The target was a bacterial non-canonical purine NTP pyrophosphatase, a type of enzyme that clears abnormal purine nucleotides from the cell. The binder was a nanobody (VHH) of 121 residues.

Target sequence: MKVLLASGNPGKIEEYTKFLSEAGIEIETLKSLDIKNGFEERGQTFTENAQGKAIYYYQIAKIPTIAEDSGLEIDYLNGEPGVKSRRWLGYTLSDEEALRLLKEKIQHIPPNKRSARFTAVTCLVKSEKEIHTVHHAITGQLTDEVNKYFPPGFPYRALFIENTFRKYLMDLSEDEYSQINHRKKNIEEIIKYL

Starting binder sequence: QVQLQESGGGLVQPGGSLRLSCAASGFTVSDVSMSWVRQAPGEGREWVSVIHYDDGSTYYVDSVKGRFTIARDNVKNTLYLLMDSLKSDDTAVYYCAKNRKYWPPRGIEYWGQGTQVTVSS

The site was largely helical. It included the target's stretch from P10 to E22, a loop rich in aromatics and prolines from K148 to F154, and a mixed nonpolar and charged region from L169 to K184. Numbering runs sequentially along each chain and follows no antibody scheme.

All structures and outcomes came from a model that predicts and rates the interface, and none was measured. Each mutant was made from the best design so far, called the reference, and compared with it. The first reference was the starting binder, which could not be placed reliably on the target.

## Mutant 1: position 105

The binder was changed by P to E at position 105, in CDR3, and the predicted result was impaired binding. Neither version had a dependable pose, so contacts could not explain the loss. The replacement was dropped.

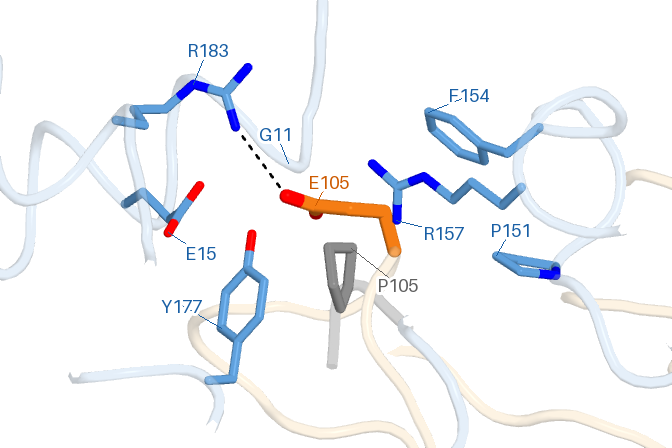
P to E at position 105, with the old side chain in gray, the new one in orange and target residues, including E15, F154 and R157, in blue. In every panel, a dashed line is a polar contact in that particular model; the description keeps to bonds found in a majority of the models.

## Mutant 2: position 108

The mutant with I to W at position 108, in CDR3, was predicted to engage the target less strongly than the reference did. The side chain became bulkier, but with both poses uncertain, the cause remained unknown. The binder kept I108.

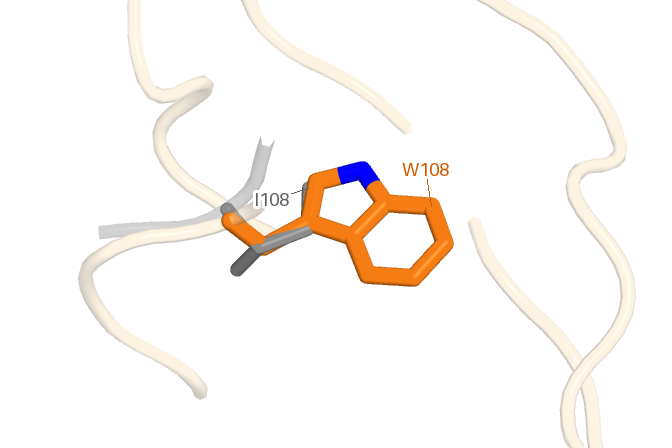
I to W at position 108, with the old binder laid onto the new pose and no target residue near enough to draw.

## Mutant 3: positions 55, 106 and 107

This mutant combined D to Y at position 55, in CDR2, with R to V at position 106 and G to V at position 107, in CDR3. Computationally, it bound unfavorably compared with the reference. Its placement was again unresolved, and no single replacement could be blamed. All three were discarded.

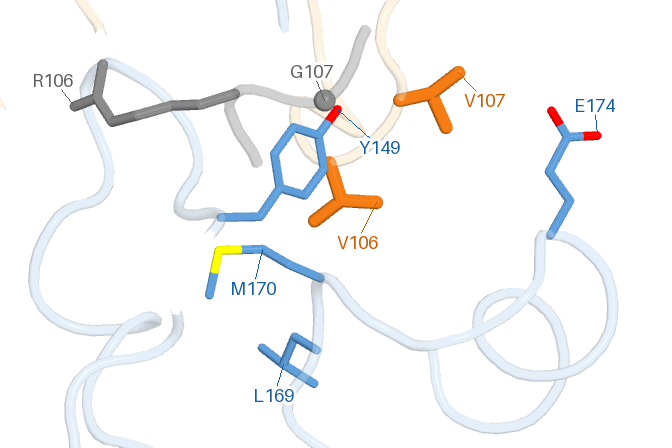
R to V at position 106 and G to V at position 107 near target Y149, L169, M170 and E174, with the old binder laid onto the new pose.

## Mutant 4: position 102

Y to M at position 102, in CDR3, had essentially no net effect on predicted binding. The methionine lay against target E15, but the reference offered no trustworthy contacts for comparison. Tyrosine was retained.

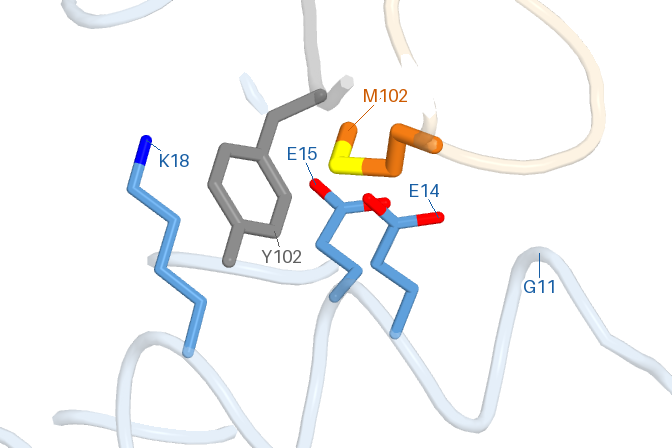
Y to M at position 102, shown with target G11, E14, E15 and K18.

## Mutant 5: positions 53, 102 and 105

With Y to W at position 53 in CDR2, plus Y to G at position 102 and P to H at position 105 in CDR3, the binder was expected to engage the target about as strongly as the reference did. Neither pose was reliable, and the replacements could have been individually neutral or have offset one another. None was kept.

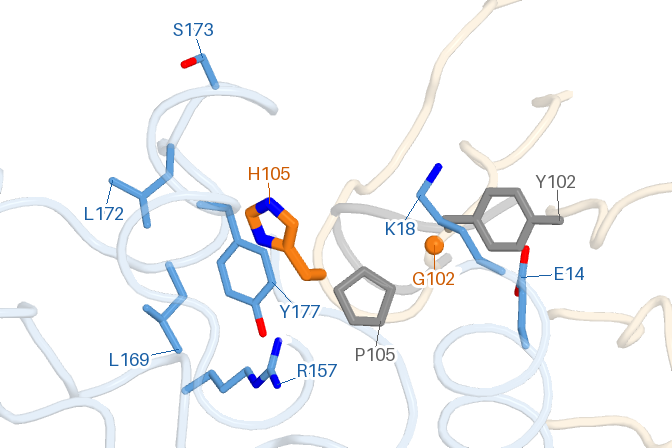
P to H at position 105 and Y to G at position 102, with target residues including E14, K18, R157 and Y177.

## Mutant 6: positions 59, 105 and 106

The binder carried Y to S at position 59 in CDR2, with P to I at position 105 and R to G at position 106 in CDR3. Computationally, it bound favorably compared with the reference, and it became the new reference.

A defined pose now emerged. Binder S59 rested against target P152, and binder I105 nestled against target P151, F154 and R157. Binder G106 only grazed target M170 and L172. A branched hydrocarbon suits proline and phenylalanine rings, and the two smaller residues may have relieved crowding, but the gain could be credited only to the three together.

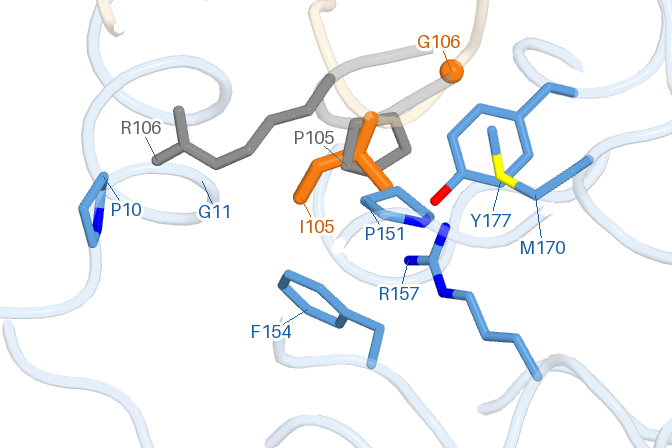
P to I at position 105 and R to G at position 106, with target residues including P151, F154, R157 and M170.

## Mutant 7: position 102

The binder was changed by Y to A at position 102, with about no net effect on modelled binding. The tyrosine had leaned on target K18, whereas the alanine met target E15. The ring therefore seemed dispensable in this background, though the reference kept it.

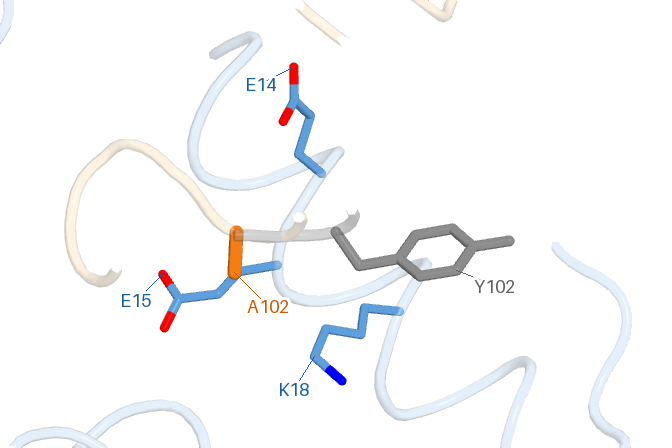
Y to A at position 102 near target E14, E15 and K18, with the old binder laid onto the new pose.

## Mutant 8: position 103

The mutant with W to F at position 103, in CDR3, was predicted to engage the target less strongly than the reference did. Tryptophan had lain against target K18 and Y177. Phenylalanine met target P151 instead, and binder D55 lost its packing against target K31. The smaller ring probably could not fill the same space, letting the binder shift. W103 stayed.

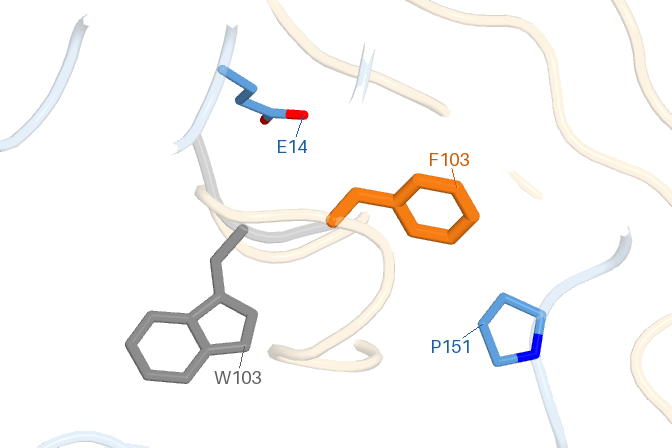
W to F at position 103 near target E14 and P151, with the old binder laid onto the new pose.

## Mutant 9: position 54

Computationally, the binder carrying D to V at position 54, in CDR2, bound far more favorably than the reference. The aspartate had sat close to target E14, bringing two negative charges together. Valine instead fitted against target I13 and E14. It likely helped both by removing repulsion and by offering a nonpolar surface to the helix. The replacement was carried forward.

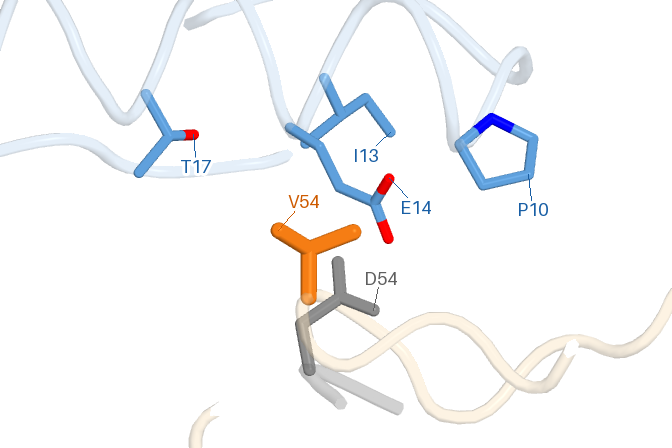
D to V at position 54, shown with target P10, I13, E14 and T17.

## Mutant 10: position 55

D to E at position 55, in CDR2, enhanced predicted binding. D55 had used its backbone to hydrogen-bond with target K31. E55 formed a hydrogen bond with target T29 and lay along both T29 and K31, suggesting that the extra methylene gave the same charge a more useful reach.

Elsewhere, binder V54 gained contact with target T17, binder S57 met target P10, and binder Y102 formed a hydrogen bond with target E22. This mutant became the reference.

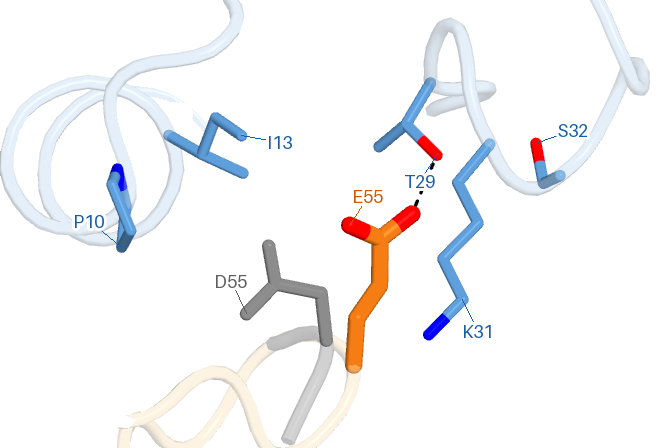
D to E at position 55, shown with target P10, I13, T29, K31 and S32.

## Mutant 11: position 101

With K to W at position 101, in CDR3, the binder was modelled as engaging the target less strongly than the reference did. Both side chains touched target K18, but binder Y102 lost its hydrogen bond to target E22, and binder W103 lost contact with target E15. The bulky ring may have displaced its neighbors in the loop. K101 was retained.

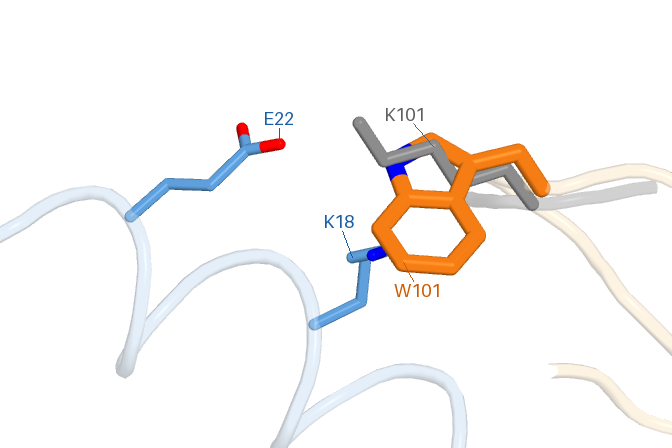
K to W at position 101, shown with target K18 and E22.

## Mutant 12: position 100

Computationally, the binder carrying R to G at position 100, in CDR3, bound far less favorably than the reference. Arginine had hydrogen-bonded to the backbone of target L172 and stretched along S173 and E174. Glycine scarcely reached E174.

Binder K101 and Y102 found new contacts with target E174, and binder W103 hydrogen-bonded to target E14. However, E14 lost its packing with binder H52 and its bond to the backbone of binder Y53, and the bond from binder Y102 to target E22 disappeared. The arginine had probably anchored the loop in a way that supported the wider interface, and it was kept.

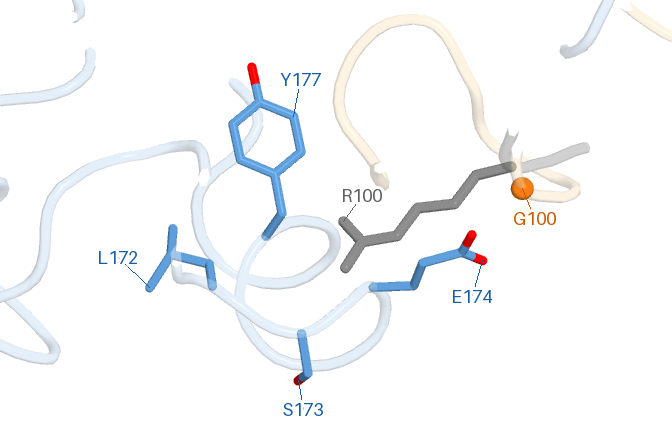
R to G at position 100, shown with target L172, S173, E174 and Y177.

## Mutant 13: positions 31, 52 and 57

The binder was changed by D to L at position 31 in CDR1, with H to Y at position 52 and S to V at position 57 in CDR2. A large impairment of predicted binding followed.

Position 31 made no consistent contact in either form, and position 57 touched target P10 in both. Binder Y52 covered target P10, G11 and E14 but lacked the histidine's hydrogen bond to E14. Also lost were the contacts of binder S59 with target P152 and binder W103 with target K184, and the bond from binder R100 to target L172. The larger ring at position 52 was a plausible cause but was never tested alone. All three replacements were dropped.

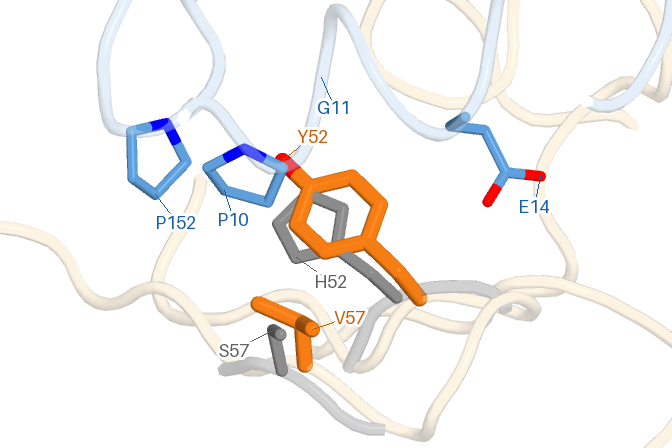
H to Y at position 52 and S to V at position 57, shown with target P10, G11, E14 and P152.

## Mutant 14: position 106

The mutant with G to M at position 106, in CDR3, was expected to engage the target less strongly than the reference did. Glycine had just brushed target R157, L169, M170 and Y177, while methionine pressed against the last three. That looked like a good nonpolar match, so the contacts did not explain the decline. G106 stayed.

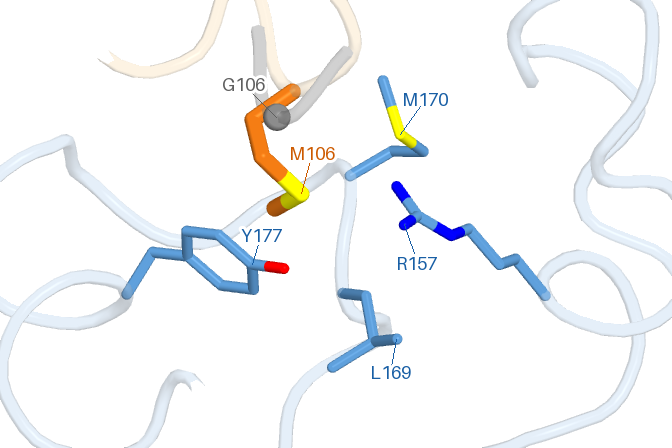
G to M at position 106, shown with target R157, L169, M170 and Y177.

## Mutant 15: position 107

Computationally, the binder carrying G to Q at position 107, in CDR3, bound far less favorably than the reference. Glycine had made only glancing contact with target M170. Glutamine hydrogen-bonded to the backbone of target L172, and binder R100 gained a salt bridge with target E174.

Meanwhile, binder V37 parted from target Y149, and target E14 lost its packing with binder H52 and its bond to the backbone of binder Y53. Making room for a side chain may have shifted the binder, costing more than the new bonds returned. The replacement was rejected.

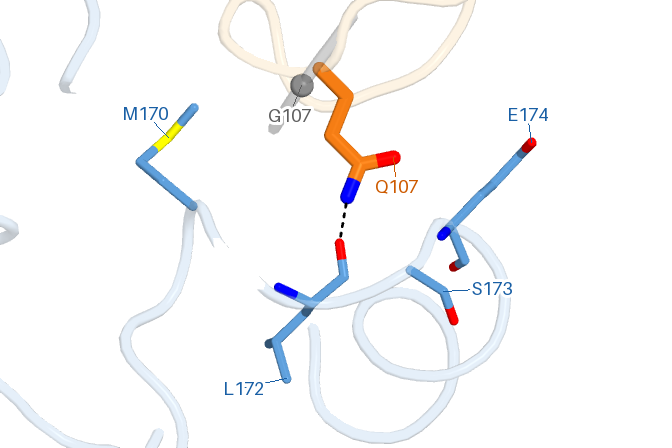
G to Q at position 107, shown with target M170, L172, S173 and E174.

## Final design

The best design overall was mutant 10, with a confidently modelled interface and far better predicted binding than the start. It carried D to V at position 54, D to E at position 55, Y to S at position 59, P to I at position 105 and R to G at position 106.

Final binder sequence: QVQLQESGGGLVQPGGSLRLSCAASGFTVSDVSMSWVRQAPGEGREWVSVIHYVEGSTSYVDSVKGRFTIARDNVKNTLYLLMDSLKSDDTAVYYCAKNRKYWPIGGIEYWGQGTQVTVSS

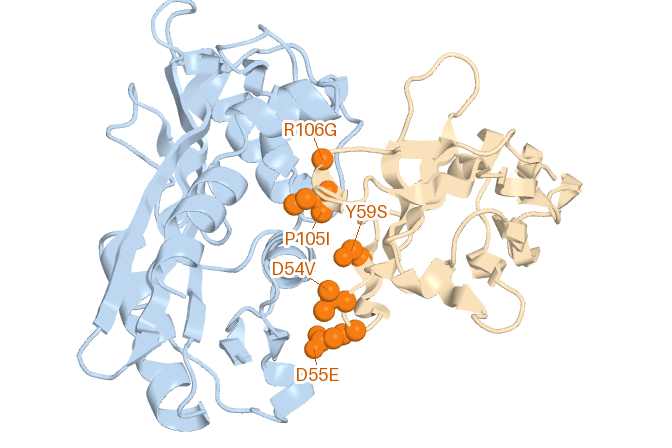
The whole final complex, with the target in pale blue, the binder in pale orange and side chains that differ from the start as orange spheres.

## What the predictions favored

In CDR2, the predictions favored a small nonpolar side chain at position 54, beside target I13 and E14, and a glutamate at 55 long enough to reach target T29. Target E14 was held by hydrogen bonds from binder S33, H52 and the Y53 backbone, and every large loss disturbed part of that network.

In CDR3, they favored arginine at 100 against target L172 to E174, lysine over tryptophan at 101, and a large aromatic at 103, where tryptophan lay among target E15, F19, E174, Y177 and K184. Binder I105, G106 and S59 were favored as a set, pairing a branched nonpolar residue with two small ones. Position 102 was tolerant, though tested only before its bond to target E22 appeared. The binder's framework also contributed, with V37, R45, W47 and W111 around target Y149 and D62 against target S94 to E96, but these positions were never varied.

The predictions argued against a negative charge at binder position 54, against shrinking R100 or W103, and against adding bulk at G106 or G107, even where it brought new local contacts.